# Reading a nanobody's interface with a Bacillaceae globin

The target is a globin from Bacillaceae: MFDETKSPYYLLGEKQGIEKLVTTFYSLVSKDPLLSPLFPDDLTETAYKQTRFLSQFFGGPPLYTEEFGHPMLRARHMPFPITNTHAKAWINCMERAMTIQKLEPELQEFLLSRLKMTAYHMVNTNEDSERGENADTV

The starting nanobody is: QLQLVESGGGLVQAGGSLRLSCTASGSPTAMGWFRQGPGKEREFVAYIIVKVGSMYYADSVKGRFTISRDNAKNTLYLQMNSLKSEDTAVYYCAAARTLFSGDSPVWGKGTRVTVSS

A model of the two together, with the target as the first chain:
Amino acid sequence: MFDETKSPYYLLGEKQGIEKLVTTFYSLVSKDPLLSPLFPDDLTETAYKQTRFLSQFFGGPPLYTEEFGHPMLRARHMPFPITNTHAKAWINCMERAMTIQKLEPELQEFLLSRLKMTAYHMVNTNEDSERGENADTV
Amino acid sequence: QLQLVESGGGLVQAGGSLRLSCTASGSPTAMGWFRQGPGKEREFVAYIIVKVGSMYYADSVKGRFTISRDNAKNTLYLQMNSLKSEDTAVYYCAAARTLFSGDSPVWGKGTRVTVSS
Repeated sequence: MFDETKSPYYLLGEKQGIEKLVTTFYSLVSKDPLLSPLFPDDLTETAYKQTRFLSQFFGGPPLYTEEFGHPMLRARHMPFPITNTHAKAWINCMERAMTIQKLEPELQEFLLSRLKMTAYHMVNTNEDSERGENADTV
Repeated sequence: QLQLVESGGGLVQAGGSLRLSCTASGSPTAMGWFRQGPGKEREFVAYIIVKVGSMYYADSVKGRFTISRDNAKNTLYLQMNSLKSEDTAVYYCAAARTLFSGDSPVWGKGTRVTVSS
């Protein structure tokens, strides 16, 4: 049970807490054979953007929109097909990162459910253009 | 800073072949081809994940088109065989630094392919 008077952003420890979560997440991504090829070798900019996105996504200040524009509009314009296998691997790494950061279990479940809906929405948006491509993913 | 330069478009008879090229000035994670036919929205054709060479194709081009990359030249190719009139489009090269950041890819200016019967 997490404190309903506080946003998930605050409960995660604000920007600094989310930075720690993101750092842990990308350490796992860099070792994941399905995910690591989908990211640049230098994850500095990737982590910076992800920290700002998650801060905003979880009810913090609009750090991503201020610098990069509204994330929902950008997500609709990523035309490279993303597979269910990649989305599952992404969620798995995030869940493991949250566990390493010792998030309260009910908070972790809540955050993951929100992230899963976003991740699978991106896959569903792209699947019409690449039907049958999942078998070719390493 | 990613920049893309496309070439290789032209006029070709149905059943013929063309090879498109796209040279990147940076280090993308993924590169691909998209096309926009007359009165249509831009659609996915093919892409490659640079680091591992995994290749993905739209159903409409499988078996006829081959995507490839020359890592030394940082150049993406699209070999288009058995061309049909419905392949007529402006073909765009695209490159992305990552597939999960929410950022738009970098787009080339496009190269026109016209397939005559």

The site includes the target's Pro37–Asp41 stretch, its Met78–Ile82 loop, a hydrophobic region around Phe53, Trp90 and Met122, and the charged Lys49 and Arg74. The nanobody meets it with its binding loops (CDR1, CDR2 and CDR3) and nearby framework. Numbering runs sequentially along each chain, not by an antibody scheme. All structures, and all judgments of whether binding improves, weakens or holds, are computed rather than measured.

## The binding loops and their bases

With the starting design as the current lead, what does S101V in CDR3 do?

It is predicted to be neutral and is not kept. The binder's Ser101 makes a backbone hydrogen bond to target Tyr64, whereas valine only grazes Tyr64 and Gln50. That bond appears dispensable.

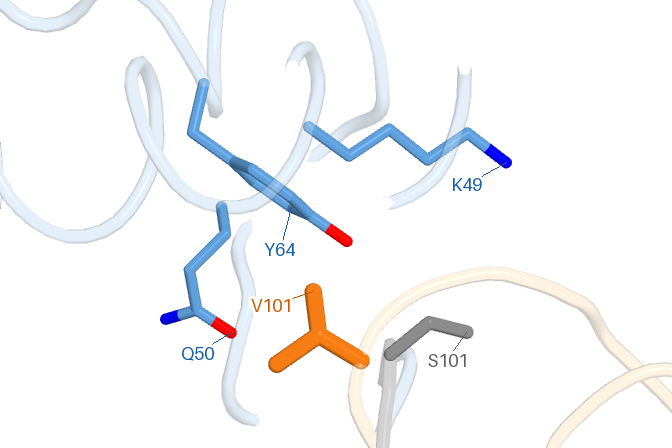
S101V near target Lys49, Gln50 and Tyr64, with the old side chain gray, the new one orange and target residues blue. In every panel, a dashed line is a polar contact in that particular model; some don't hold up in repeat predictions, and the text doesn't count them.

How does K51T/A94L, in CDR2 and at the base of CDR3, compare?

Predicted affinity decreases sharply, so the lead stands. In the lead, Lys51 forms a salt bridge with target Asp41, and Ala94 rests against target Phe80. Threonine removes the charge and leucine may crowd the ring, but the design has no reliable pose to check either idea.

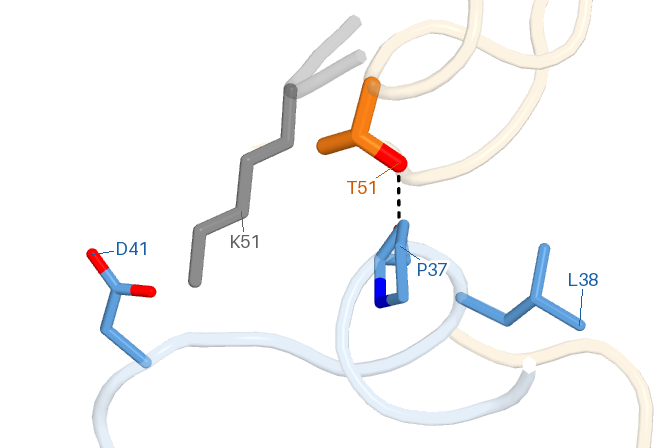
K51T beside target Pro37, Leu38 and Asp41.

What about T29W/S54L/D103M, with a mutation in each loop?

This design is predicted to bind far worse and is dropped. The lead's Thr29 contacts target Leu38, Ser54 is peripheral, and Asp103 pairs with target Lys49 and Arg74 while hydrogen-bonding to Tyr64. Losing that acid is a plausible cost, though the design cannot be placed confidently and no mutation is isolated.

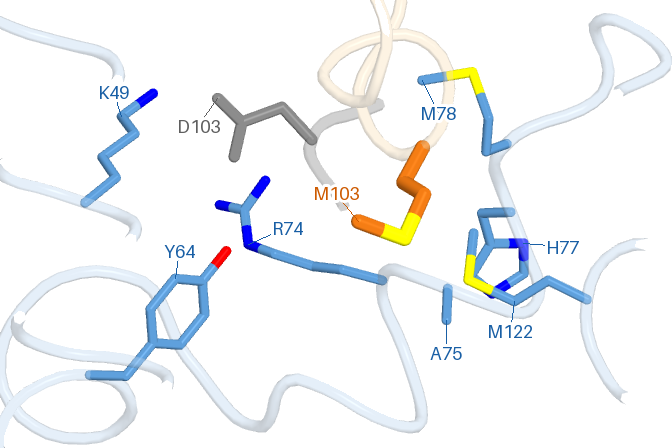
D103M, overlaid on the earlier design's pose, near target Lys49, Tyr64 and Arg74.

## CDR3 and the hydrophobic region

How does CDR3 respond to R97V/S101W/S104L?

The predicted effect is neutral, leaving the lead unchanged. The pose shifts, Trp101 reaches target Phe53, Trp90 and Met122, and Leu104 lies against target Arg74. Val97 trades a salt bridge with target Glu45 for packing on Pro40. Gains and losses may cancel.

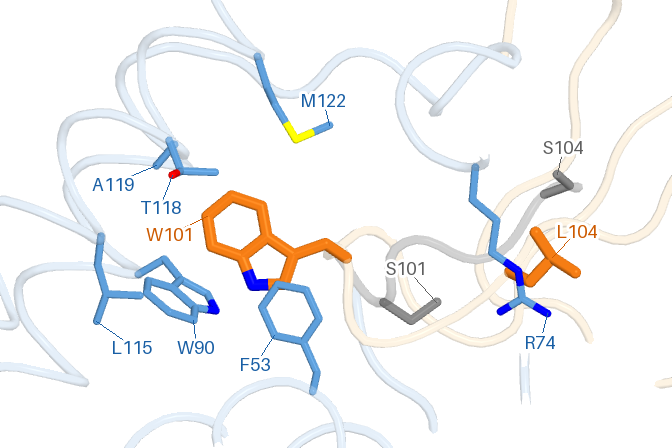
S101W/S104L with target Phe53, Arg74, Trp90 and Met122.

What follows from G102Y alone?

Predicted affinity increases, and this becomes the current lead. Gly102 hardly meets the target, while Tyr102 packs against target Phe53, Tyr64 and Met122, and its backbone hydrogen-bonds to Arg74. Nearby contacts rearrange too, but the likely benefit is covering nonpolar surface that glycine cannot reach.

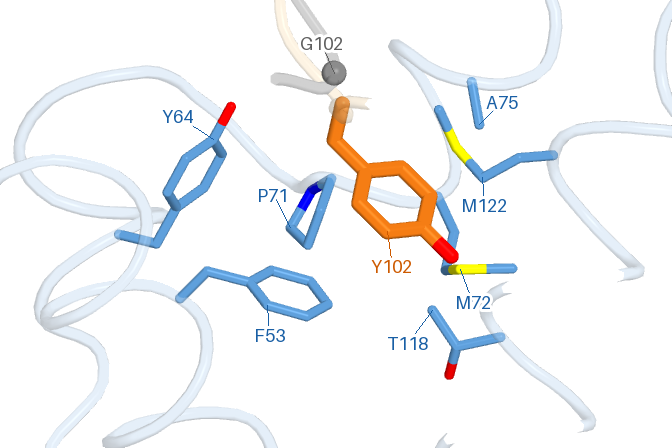
G102Y among target Phe53, Tyr64 and Met122.

With Tyr102 in place, how does F100L fare?

It is predicted to bind about equally and is not adopted. The binder's Phe100 contacts target Ile82, Ala87, Trp90, Ala119 and Met122. Leucine keeps Ile82 and Trp90 and picks up Leu38 and Phe39, suggesting that hydrophobic packing here does not require a ring.

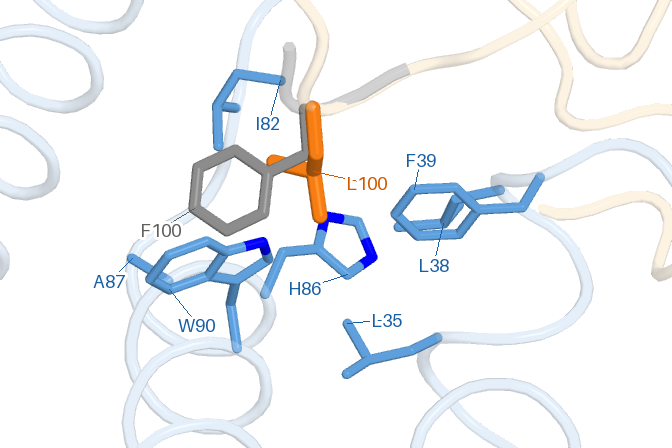
F100L with target Leu38, Phe39, Ile82 and Trp90.

What happens with A96Y/D103Y/S104D on the flanks of CDR3?

The set is predicted to be strongly deleterious and is discarded. Tyr96 meets target Pro79 and Phe80, where alanine met Phe80, and the pose moves. Neither Tyr103 nor Asp104 holds a stable contact, so the salt bridges to target Lys49 and Arg74 vanish. An acid one position along apparently cannot stand in, although bulk at 96 may also hurt.

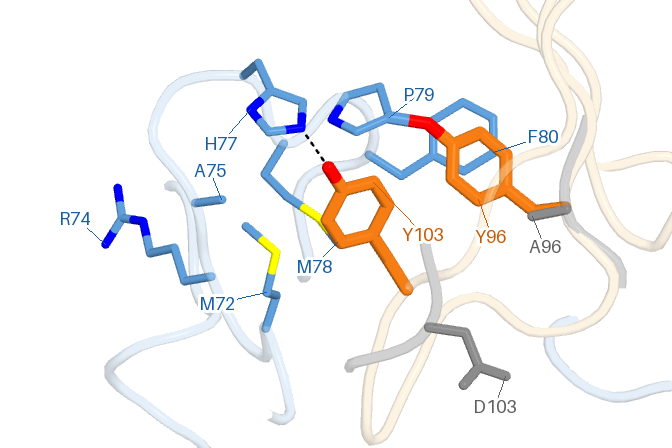
A96Y/D103Y near target Arg74, Pro79 and Phe80.

Where does T29L/R97Q/F100I rank?

It is predicted to bind worse, and the lead stays. Leu29 contacts target Phe39 and Pro40 instead of Leu38 and Phe39, and Gln97 loses the salt bridge to target Glu45. Ile100 keeps target Trp90 but, unlike leucine, misses Ile82. Its branching may fit less well, but any of these mutations could contribute.

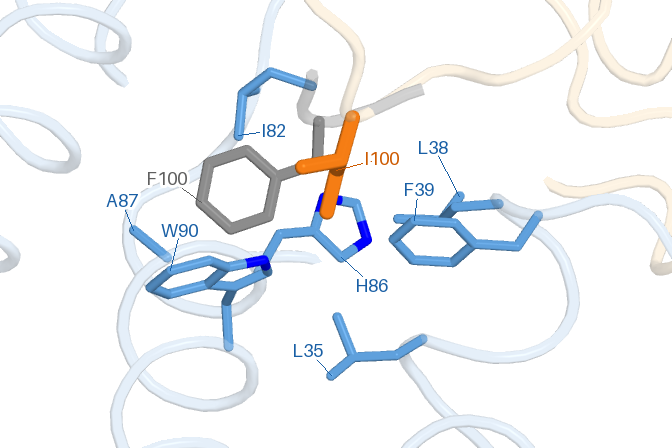
F100I with target Leu38, Phe39, Ile82 and Trp90.

## The framework face and the target's Phe80 loop

What does Y47V/A94W do, just ahead of CDR2 and CDR3?

The predicted effect is strongly negative, so neither is kept. The lead's Tyr47 lies against target Phe80 and Pro81 and hydrogen-bonds to the Pro81 backbone, whereas Val47 reaches only Pro79. Trp94 meets target Met78 and Pro79 instead of Phe80. Swapping large and small side chains probably spoils the fit around this loop, consistent with the shifted pose.

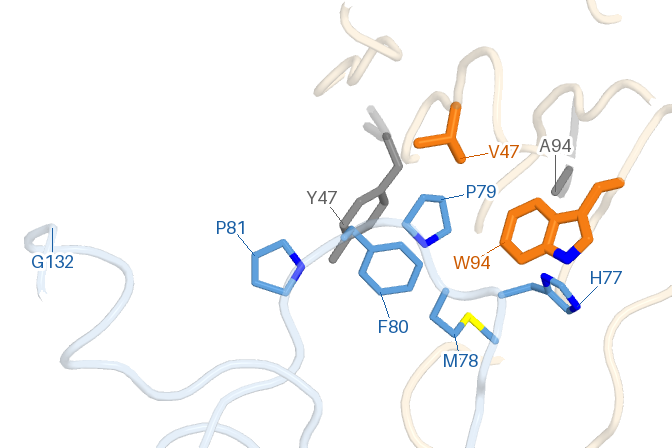
Y47V/A94W along target Met78, Pro79, Phe80 and Pro81.

## CDR3 between the target's Leu38 and Phe53

How does Y102P compare with the lead?

Predicted affinity is about the same, and Tyr102 stays. Proline loses the backbone hydrogen bond to target Arg74 but still covers Phe53 and Tyr64 and adds Pro71. This supports packing as the advantage over glycine.

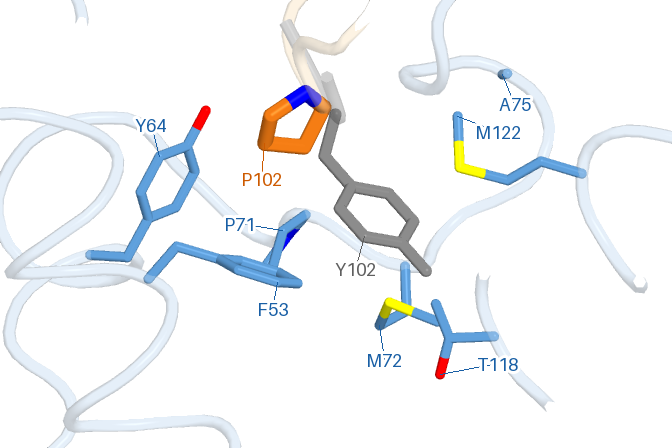
Y102P beside target Phe53, Tyr64 and Pro71.

What comes of A95Y/F100L?

The pair is predicted to be neutral and is not carried forward. Binder position 95 only brushes target Phe80 with either side chain, and Leu100 repeats its earlier packing on target Leu38, Phe39, Ile82 and Trp90.

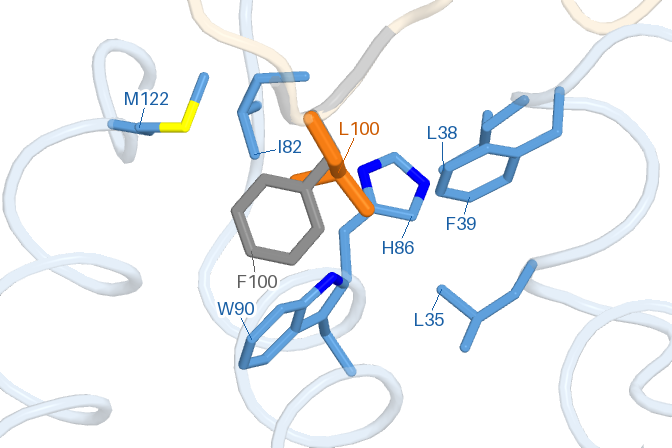
F100L amid target Leu38, Phe39, Ile82 and Trp90.

And L99R/F100L/Y102P?

Predicted affinity decreases, so the lead holds. Arg99 keeps leucine's contacts with target Leu38 and Phe80 and adds hydrogen bonds to the backbone of Phe80 and Pro81. The other mutations were each predicted to be neutral alone. Either a charge is costly in these nonpolar surroundings, or shrinking both rings, each of which contacted target Met122, removes too much packing.

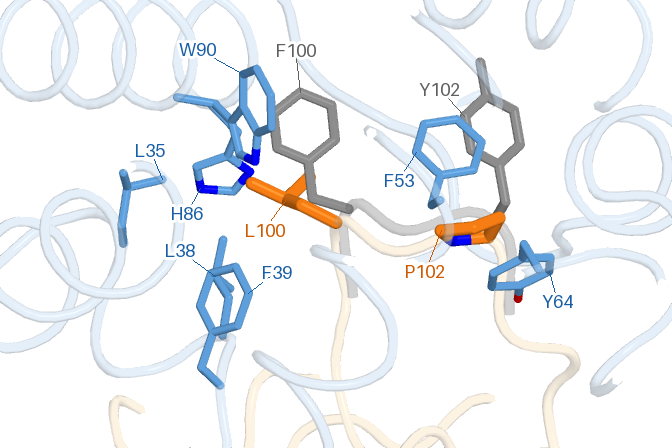
F100L/Y102P with target Leu38, Phe53, Tyr64 and Trp90.

What is the effect of F100Y?

Predicted binding is essentially unchanged, and Phe100 remains. Tyrosine preserves the ring's packing, adds target His86 and hydrogen-bonds to the backbone of target Ala119. The bond may only repay the cost of taking the hydroxyl out of water.

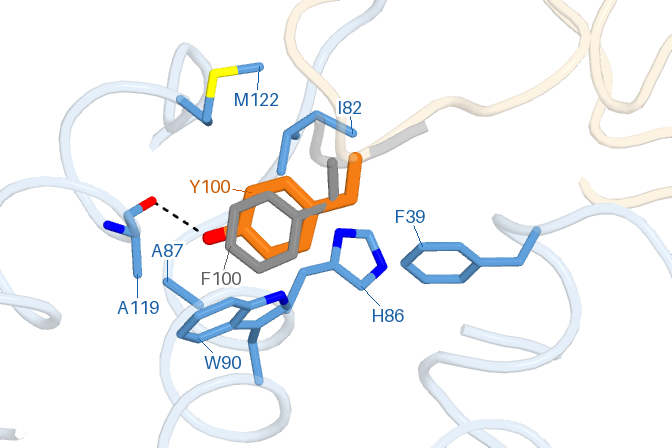
F100Y near target His86, Trp90 and Ala119.

How does L99V/S101W perform?

It is predicted to be beneficial and becomes the current lead. Val99 retains its backbone hydrogen bond and packing with target Leu38 but leaves Phe80. In a shifted pose, Trp101 contacts target Phe53, Ile82, Trp90, Thr118, Ala119 and Met122, far more than serine reached, while the binder's Phe100 moves toward target Leu35, Leu38 and Phe39. Trp101 also appeared in a neutral design, and neither mutation is isolated here.

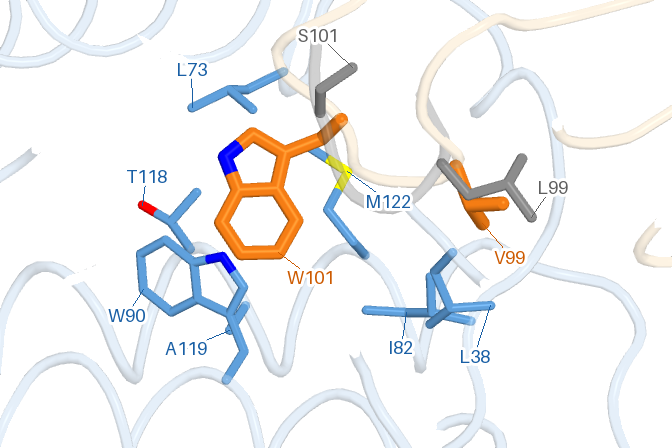
L99V/S101W with target Leu38, Ile82, Trp90 and Met122.

## CDR2 and CDR3 across the site

What results from P28V/I49L/W101S?

This design is predicted to bind better and takes over as the current lead. Binder position 28 has no lasting contact before or after, Leu49 keeps target Leu38 but releases Pro37, and Ser101 gives up the tryptophan's packing. As the pose shifts, the binder's Lys51 gains hydrogen bonds to target Ser36 and packs against Asp41. That may compensate, but the contacts do not fully explain the gain.

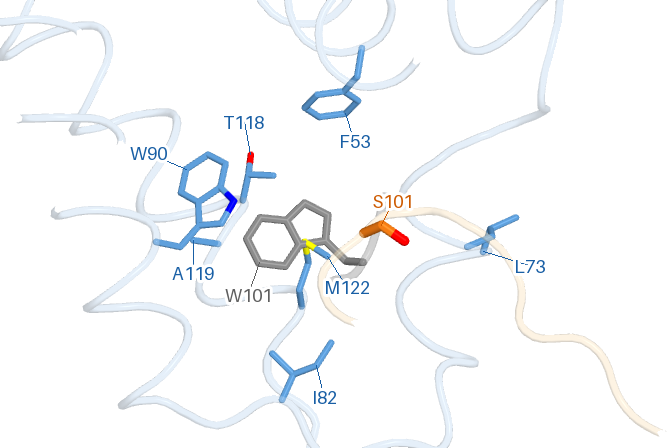
W101S near target Phe53, Trp90 and Met122.

On this background, what does L49I/F100L/Y102P do?

Predicted affinity decreases greatly, and the lead is retained. Ile49 regains target Pro37, but the pose moves and the binder's Lys51 loses its bonds to target Ser36. Leu100 and Pro102 both lose target Met122. This pair also appeared in an earlier deleterious design, which suggests, without proving, that the two rings should not shrink together.

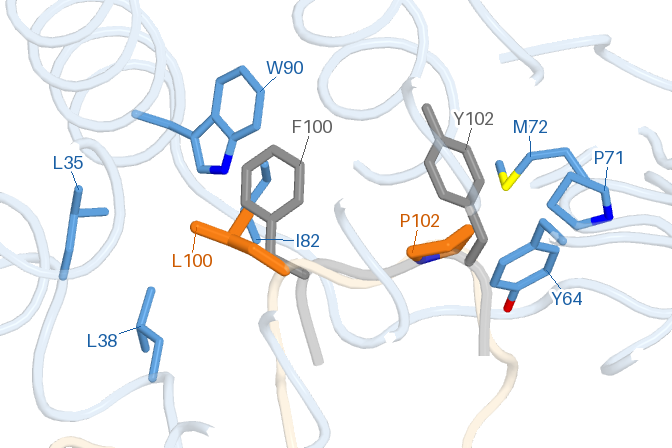
F100L/Y102P among target Leu38, Tyr64, Ile82 and Trp90.

## The whole interface

The best design carries P28V/I49L/L99V/G102Y and is predicted to bind far better than the start, with a confidently modelled interface: QLQLVESGGGLVQAGGSLRLSCTASGSVTAMGWFRQGPGKEREFVAYILVKVGSMYYADSVKGRFTISRDNAKNTLYLQMNSLKSEDTAVYYCAAARTVFSYDSPVWGKGTRVTVSS

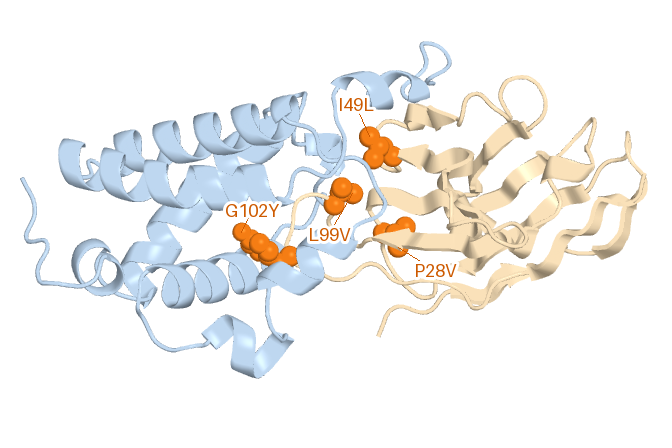
The final complex, with the target pale blue, the binder pale orange and side chains that differ from the start as orange spheres.

The predictions favor a hydrophobic CDR3 center. Binder position 102 gives the clearest lesson: tyrosine or proline can cover the surface around target Phe53 that glycine leaves open. Position 100 accepts phenylalanine, tyrosine or leucine against target Ile82 and Trp90. Valine or leucine suits 99 beside target Leu38, while 101 need not be large.

Around that center, the favored designs keep Asp103 paired with target Lys49 and Arg74, Lys51 paired with target Asp41, and an aliphatic residue at 49 against target Leu38. They hold the target's Phe80 loop with an aromatic Tyr47 and small residues at 94 and 96. Although the evidence comes from combined mutations, the predictions argue against removing the charges at 51 or 103, shrinking 47, enlarging 94 or 96, or giving up the rings at 100 and 102 together.